Biochemist: How does a nanobody grip a site that mixes small helical alanines, aromatic rings and polar loops? It has to cover the greasy parts without stranding polar groups away from water. Our target is a bacterial YdhG-like domain-containing protein.

Target sequence: MSAEVAAYIAALLPAFRDAALTLRAEIAALLPDHIECMSYAMPGFRAPGKAGKMVVGYAAFKHHLGLYPHSGSIIPQINCAPFKTSRSGVLFTPDSPLPPALIEQIIRARQRELAKPAAK

Starting nanobody: QWQLVESGGGLVQAGGSLRLSCTASGFDVEDYYMAWYRQTAGNEREWVAFISQYDITAYAKSVKGRFTISRDNAKNTVYLQMNSLKPEDTAVYYCATNILDPDGDLQGHWGQGTPVTVSS

Predicted starting complex, target first:
Amino acid sequence: MSAEVAAYIAALLPAFRDAALTLRAEIAALLPDHIECMSYAMPGFRAPGKAGKMVVGYAAFKHHLGLYPHSGSIIPQINCAPFKTSRSGVLFTPDSPLPPALIEQIIRARQRELAKPAAK
Amino acid sequence: QWQLVESGGGLVQAGGSLRLSCTASGFDVEDYYMAWYRQTAGNEREWVAFISQYDITAYAKSVKGRFTISRDNAKNTVYLQMNSLKPEDTAVYYCATNILDPDGDLQGHWGQGTPVTVSS
């Protein structure tokens, strides 16, 4: 865990901190070779290499957390019920964590999007 | 439309103090994670400090005890009070956040930066 990501999570209220740590651990297990970083003040993971793009990030807000695959094309194609969604993210609370299968589905969809030949 | 504007940079002698300001428009600073970064020529931006939406603060090791981040919600402004300045604090200072647009999508934002020079 990078020092900046660790500080970000430590500064959350206890329930949000526990939720963020659990989510981070699940993402790290799915992306063991990816680089943990902050992008636009949000923790996440980018593909390995100097030009690696963001695969997924997460953020805590006043009343919820969100998981963001850094693309507006992924969440609309996935059944995230009963969780609230936007075009680029899925929202959850400490009392209602995202299922591991949903997290994996979102991450793998982002990885497939990044693997397309026209993408840089 | 939202914006971040940094100000308060300048030339100061080592041991001196400066207060940087980051004024937001288009969103309320009290609702978001707000951070300061700095960048020297030829280097990546380095995290300096943040204040969370819960008013919890954290600092990079290199500035802890010398710098203080605070928030004035009435002025929609985040401050970085920099004391006991050293020549190695010379950099362009940026404030940053991630915010939700009306559709619930995450947006990252940086200001244009404010230069700080600390002479020996």

Structural biologist: Every structure and binding effect we discuss is computed, not measured in a laboratory. Numbering runs sequentially along each chain, with no antibody scheme. Changes are always made in the binder, on the best design so far, which we call the template.

Biochemist: What do Asn98→Val and Asp105→Asn, together in CDR3, do to the interaction?

Structural biologist: They are predicted to tighten it, and this design becomes the template. Asn98 hydrogen-bonds to the backbone of target Tyr40 and Ala41, whereas valine lies against Tyr40 and Met42. Asn105 keeps the bonds to target Ser86 and the Arg87 and Ser88 backbone, but loses the Ser88 side-chain bond and the packing against Arg87. Valine plausibly suits its nonpolar neighbours, though neither change can claim the gain alone.

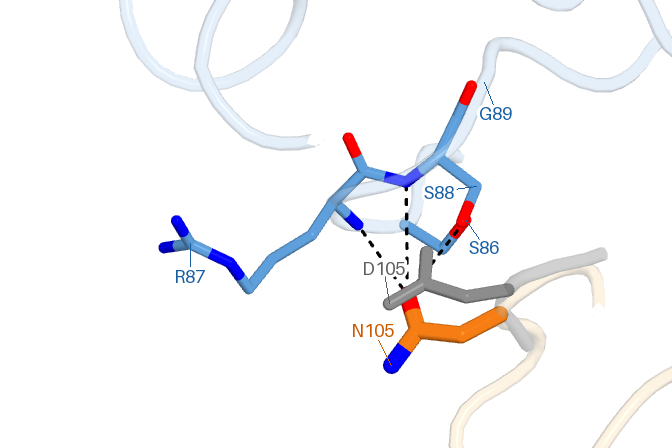
Asp105→Asn beside target Ser86, Arg87 and Ser88, with the old side chain gray, the new one orange and target residues blue. The close-ups each come from a single predicted structure, whose polar contacts are dashed; the text counts only contacts that most of the models share.

Biochemist: With Ser52→Tyr and Gln53→Ser in CDR2, does it bind more tightly than the template?

Structural biologist: No, predicted binding is far weaker. In the template, Ser52 touches target Ala11 and bonds to its backbone, while Gln53 bonds to the backbone of target Ala60. The variant cannot be placed reliably, so its contacts are unknown. Tyrosine may be too big for serine's space.

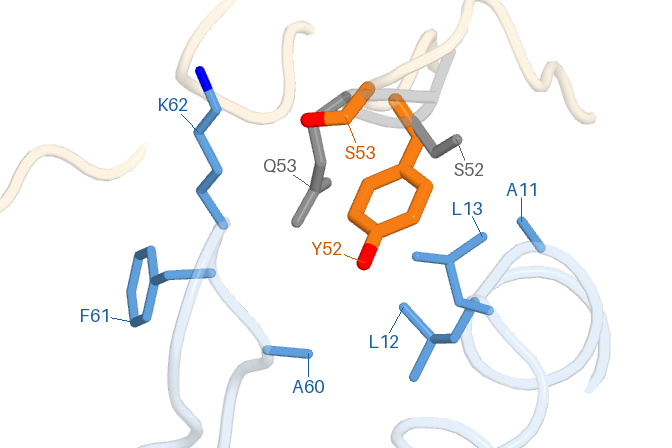
Ser52→Tyr and Gln53→Ser near target Ala11 and Ala60.

Biochemist: Can Tyr32→Ile, in CDR1, out-bind the template?

Structural biologist: No, it falls short in the prediction. Tyrosine rests against target Phe61, while isoleucine finds no lasting contact. The shorter, branched chain probably cannot replace the ring.

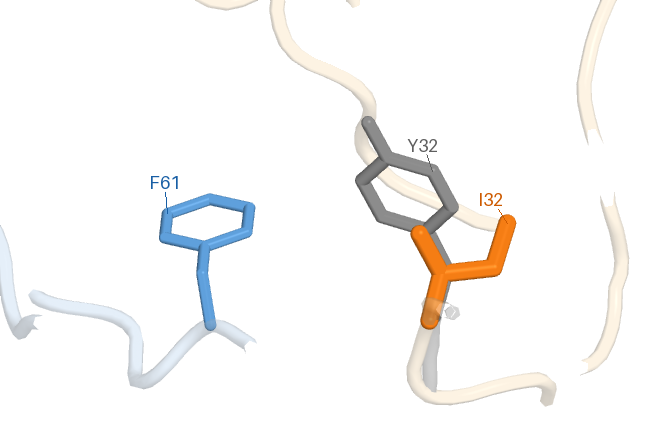
Tyr32→Ile beside target Phe61.

Biochemist: How would you rate Tyr54→Asp in CDR2?

Structural biologist: Most likely neutral, as modelled. Both residues touch target Leu13, so the ring seems dispensable. Binder Asp31 loses its salt bridge to target Lys62 at no evident net cost. Ties leave the template unchanged.

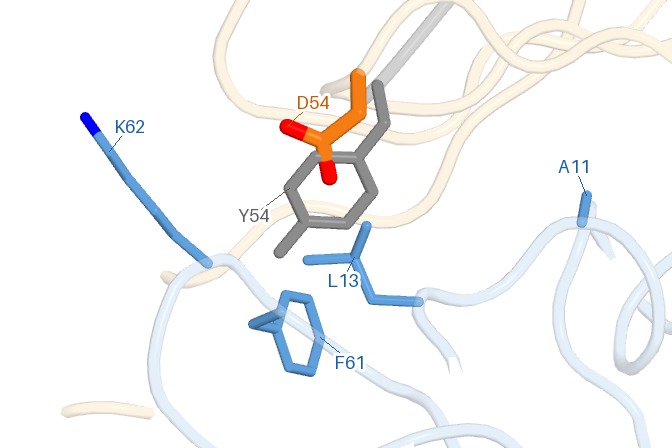
Tyr54→Asp near target Leu13 and Lys62.

Biochemist: Is Tyr32→Phe an improvement or a regression?

Structural biologist: Neither; computed binding is on par. Phenylalanine meets target Phe61 as tyrosine does. Together with the isoleucine result, that suggests the ring matters and the hydroxyl does not.

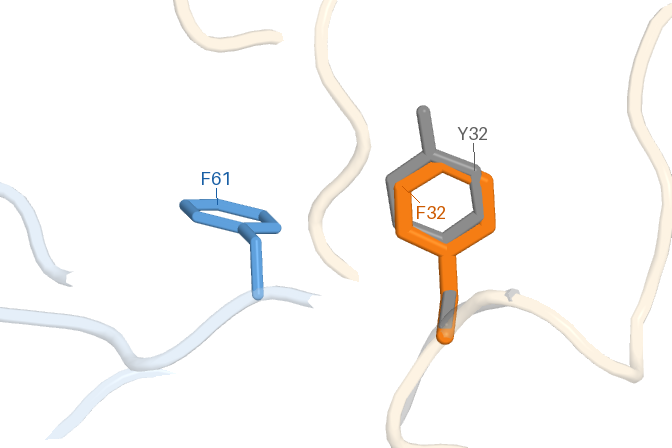
Tyr32→Phe beside target Phe61.

Biochemist: What does Gly108→Val, in CDR3, do to the interaction?

Structural biologist: It is predicted to loosen it greatly. Glycine only grazes target Tyr40 and valine packs against it, so the contacts don't explain the loss. Perhaps the loop accommodates valine poorly.

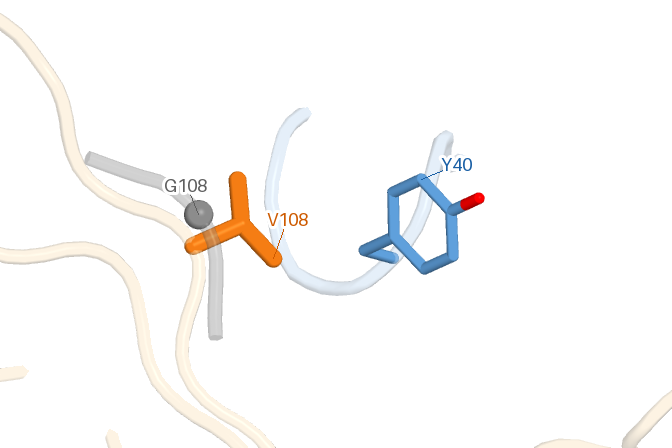
Gly108→Val beside target Tyr40.

Biochemist: Does the Gly108→Leu design bind more tightly than the template?

Structural biologist: No, modelled binding is essentially unchanged. Leucine also reaches target Tyr40, so size alone is not valine's problem. Valine branches right next to the backbone, which may restrict the loop in a way leucine does not.

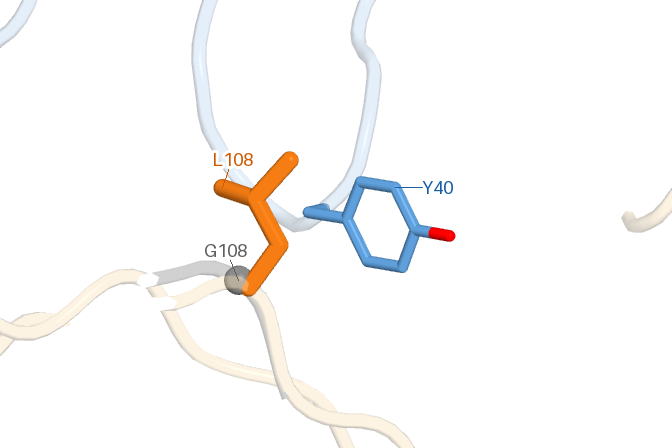
Gly108→Leu beside target Tyr40.

Biochemist: Can Gln53→Tyr beat the template?

Structural biologist: No, the prediction is a tie. Glutamine's hydrogen bond to the target backbone at Ala60 gives way to one at Phe61, and the ring leans on Phe61 and Lys62. It looks like an even trade.

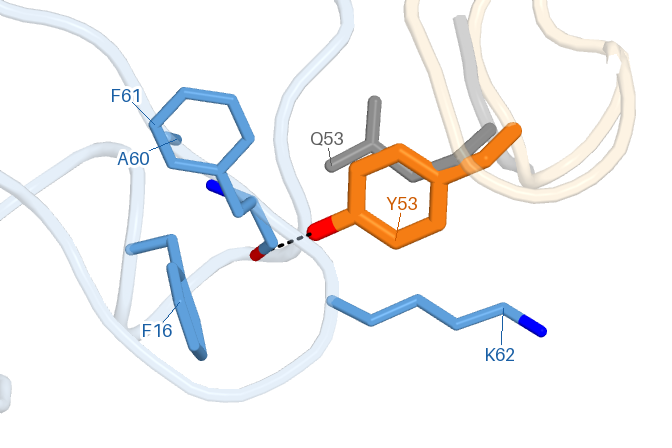
Gln53→Tyr near target Ala60, Phe61 and Lys62.

Biochemist: Rate Val98→Ile combined with Leu106→Tyr in CDR3.

Structural biologist: Most likely harmful to predicted binding. Isoleucine keeps target Tyr40 and Met42 and adds Ala41 and Phe61. Leu106 sits against target Met42, Phe61 and Tyr68; tyrosine gives up Phe61, adds packing with Ser88 and hydrogen-bonds to His70. Two larger residues around target Met42 may crowd each other, but this design cannot separate their effects.

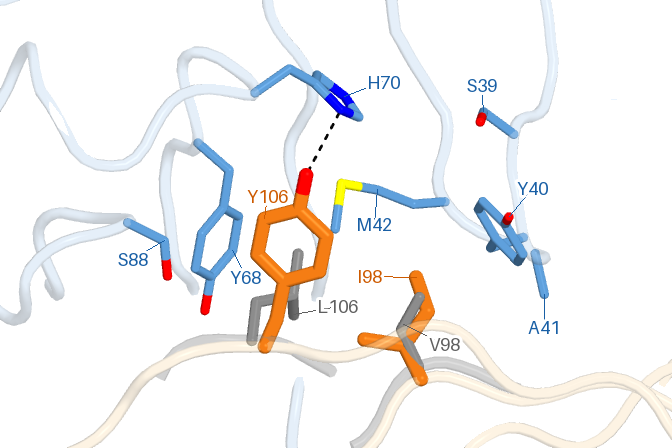
Val98→Ile and Leu106→Tyr among target Tyr40, Met42, Tyr68 and His70.

Biochemist: Is Ala58→Thr, in CDR2, an improvement or a regression?

Structural biologist: A large predicted improvement, and the new template. Alanine hardly reaches target Ala7, whereas threonine bonds to its backbone and nestles against Ala7 and Ala11. A hydroxyl paired with a methyl seems well suited to a helix whose small side chains leave the backbone accessible.

Nearby, binder Tyr33 gains a bond to the backbone of target Tyr8 and exchanges contact with Ala41 for Ala11 and Leu12. Binder Phe50 lets go of target Ala11.

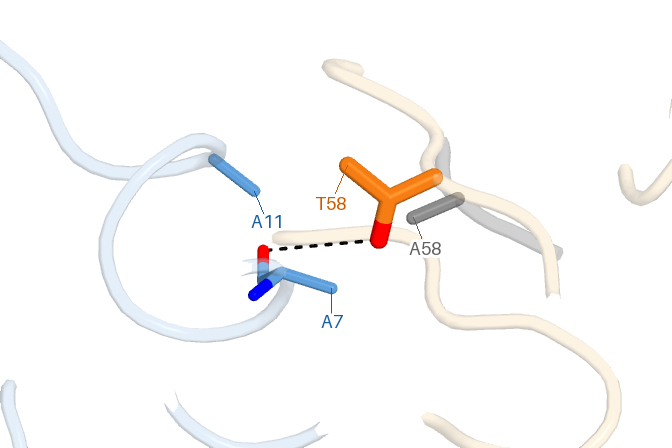
Ala58→Thr beside target Ala7 and Ala11.

Biochemist: What does Tyr33→Leu, in CDR1, do to the interaction?

Structural biologist: It tightens the modelled interaction and is carried forward. Leucine keeps only the packing against target Tyr8, giving up the backbone bond and the Ala11 and Leu12 contacts. Binder Val98 also loses target Tyr40. Those losses don't explain a gain, though a smaller nonpolar residue may fit with less strain.

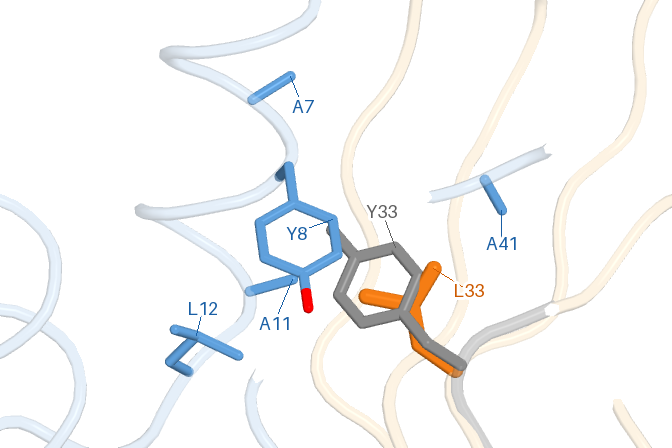
Tyr33→Leu near target Tyr8, Ala11 and Leu12.

Biochemist: Does Leu106→Tyr by itself give tighter binding than this template?

Structural biologist: No, binding is expected to stay about the same. Tyrosine again trades target Phe61 for Ser88 packing and a His70 hydrogen bond, and binder Asn105 gains contacts with target Ser88. The earlier loss may therefore reflect Ile98 or the pairing, although the template has changed since.

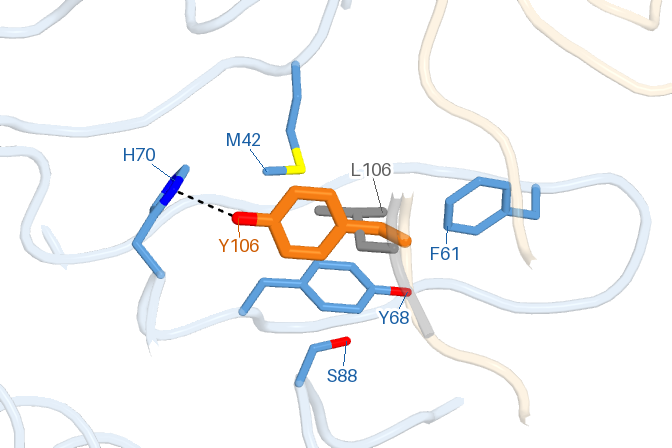
Leu106→Tyr among target Met42, Phe61, Tyr68, His70 and Ser88.

Biochemist: Can Gly104→Gln, in CDR3, out-bind the template?

Structural biologist: No, they tie in the prediction. Either residue bonds to target Ser86 through its own backbone, so the added side chain appears to offer nothing.

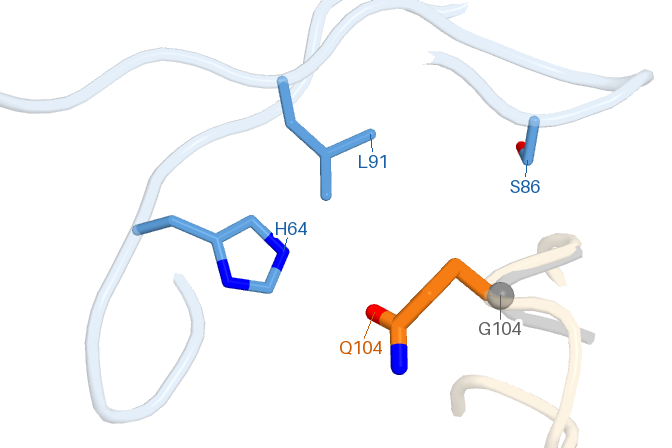
Gly104→Gln near target His64 and Ser86.

Biochemist: How do you rate Leu33→Trp?

Structural biologist: Very harmful, by the prediction. Tryptophan extends beyond target Tyr8 to Ala11 and Leu12, and binder Val98 regains target Tyr40. But binder Ser52 loses both its bond and its packing with target Ala11, and binder Phe50 loses target Ala7. The bulky ring probably pushes CDR2 off the helix.

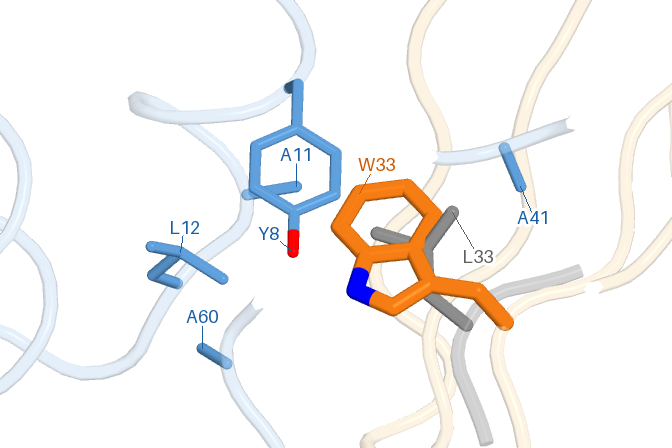
Leu33→Trp near target Tyr8, Ala11 and Leu12.

Biochemist: Is Gln53→Met a step forward or back?

Structural biologist: Neither; predicted binding is level. Glutamine here bonds to the backbone of target Ala60 and Phe61, while methionine simply lies against Phe61. Nonpolar contact apparently makes up for the lost bonds.

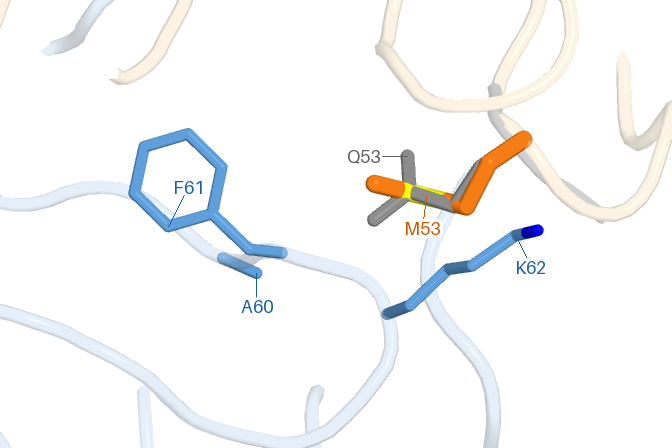
Gln53→Met near target Ala60, Phe61 and Lys62.

Biochemist: What do Tyr54→Asp and Asn105→Asp do together?

Structural biologist: Nothing notable; the computed interaction holds. Asp54 keeps target Leu13 but lacks tyrosine's bond to the Lys62 backbone, and binder Asp31 again loses its salt bridge. Asp105 adds a bond to target Ser88 and packing against Arg87 and Ser88. Binder Gln53 gains packing with target Phe61 and Lys62, as does binder Ile56 with target Leu13. Gains and losses may cancel.

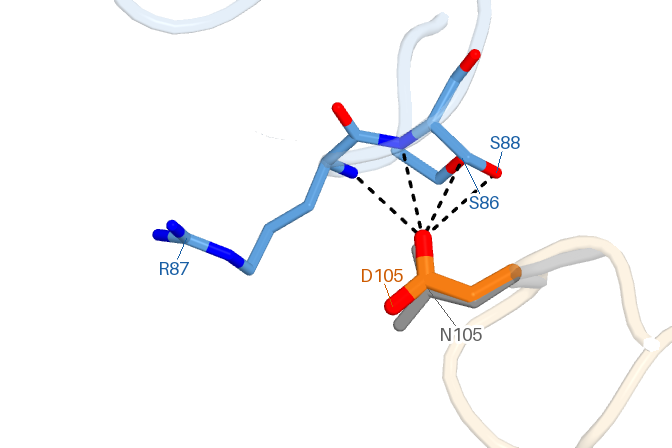
Asn105→Asp beside target Ser86, Arg87 and Ser88.

Biochemist: With Leu100→Tyr and Gly108→Phe in CDR3, is binding tighter than the template's?

Structural biologist: No, it is predicted to be weaker. Tyr100 keeps leucine's contact with target Phe61 and adds His64. Phe108 covers target Tyr40 and Met42, where glycine only brushes Tyr40. The added contacts don't account for the loss, and either ring could be responsible.

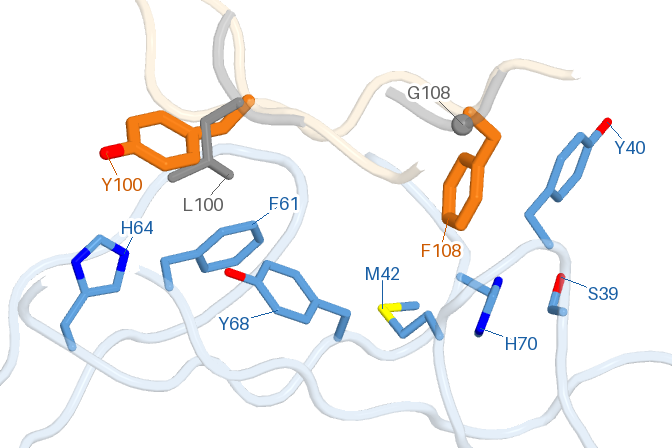
Leu100→Tyr and Gly108→Phe near target Tyr40, Met42, Phe61 and His64.

Biochemist: Can Leu106→Pro out-bind the template?

Structural biologist: No, it draws level in the model. Proline keeps target Tyr68 but loses Met42, Phe61 and the backbone-mediated bond to Ser88, while binder Ile56 picks up target Leu13. A stiffer loop might offset those losses, but the contacts alone don't explain the tie.

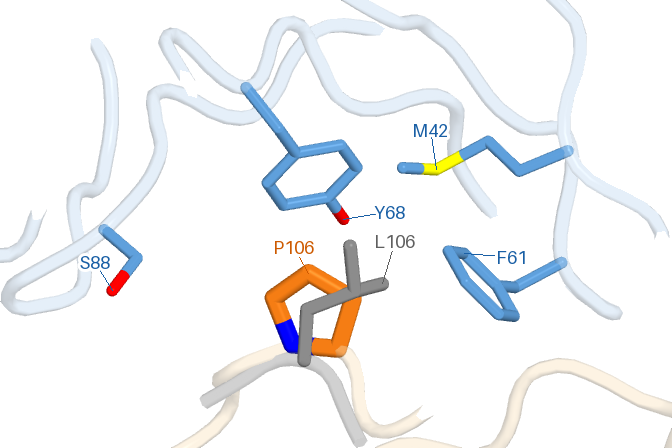
Leu106→Pro among target Met42, Phe61, Tyr68 and Ser88.

Biochemist: Rate Leu33→Lys.

Structural biologist: Most likely very harmful, as modelled. Lysine still touches target Tyr8, but binder Tyr37 and Gln53 lose their bonds to the target backbone at Tyr40 and Phe61, respectively. Binder Val98 swaps target Met42 for Tyr40. Burying a charge in this largely nonpolar spot is probably costly.

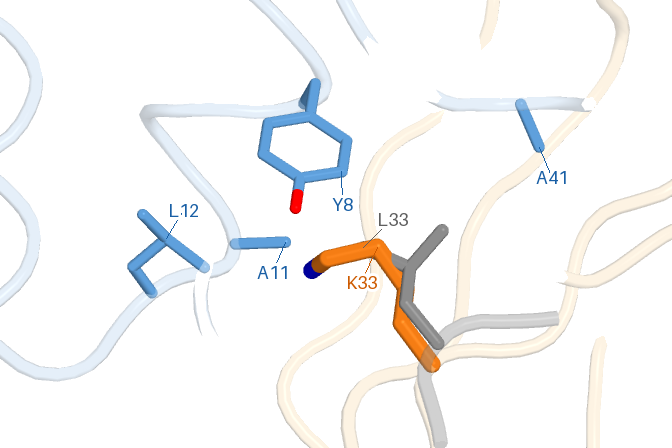
Leu33→Lys near target Tyr8, Ala11, Leu12 and Ala41.

Biochemist: Which design comes out best overall?

Structural biologist: The one carrying Tyr33→Leu, Ala58→Thr, Asn98→Val and Asp105→Asn. It is predicted to bind far better than the start, with a confidently modelled interface.

Its sequence: QWQLVESGGGLVQAGGSLRLSCTASGFDVEDYLMAWYRQTAGNEREWVAFISQYDITTYAKSVKGRFTISRDNAKNTVYLQMNSLKPEDTAVYYCATVILDPDGNLQGHWGQGTPVTVSS

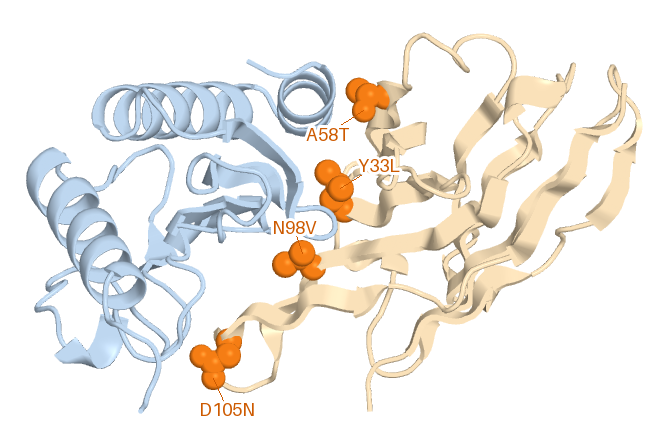
The whole final complex, with the target pale blue, the binder pale orange and the side chains that differ from the start as orange spheres.

Biochemist: So what does this target want from a binder?

Structural biologist: Along the target helix bearing Ala7, Tyr8 and Ala11, the predictions favor threonine at binder position 58 and a medium-sized nonpolar residue, leucine, at 33. These are the two gains traceable to single changes. Binder Trp47, Phe50, Ser52 and Ile56 complete that face.

Around target Met42 and Phe61, they favor an aromatic ring at binder position 32, alongside nonpolar Val98, Leu100 and Leu106, though valine's benefit is seen only together with Asn105. The target's Ser86 to Ser88 loop takes hydrogen bonds from the binder backbone and from asparagine or aspartate at 105. Binder positions 53, 54, 104 and 106 accept some quite different residues without a predicted gain.

In the binder, the predictions argue against tryptophan or lysine at 33, isoleucine at 32 and valine at 108, and against the pairs Tyr52 with Ser53, Ile98 with Tyr106, and Tyr100 with Phe108. They favor side chains that fit the available space over those that merely touch more of the target.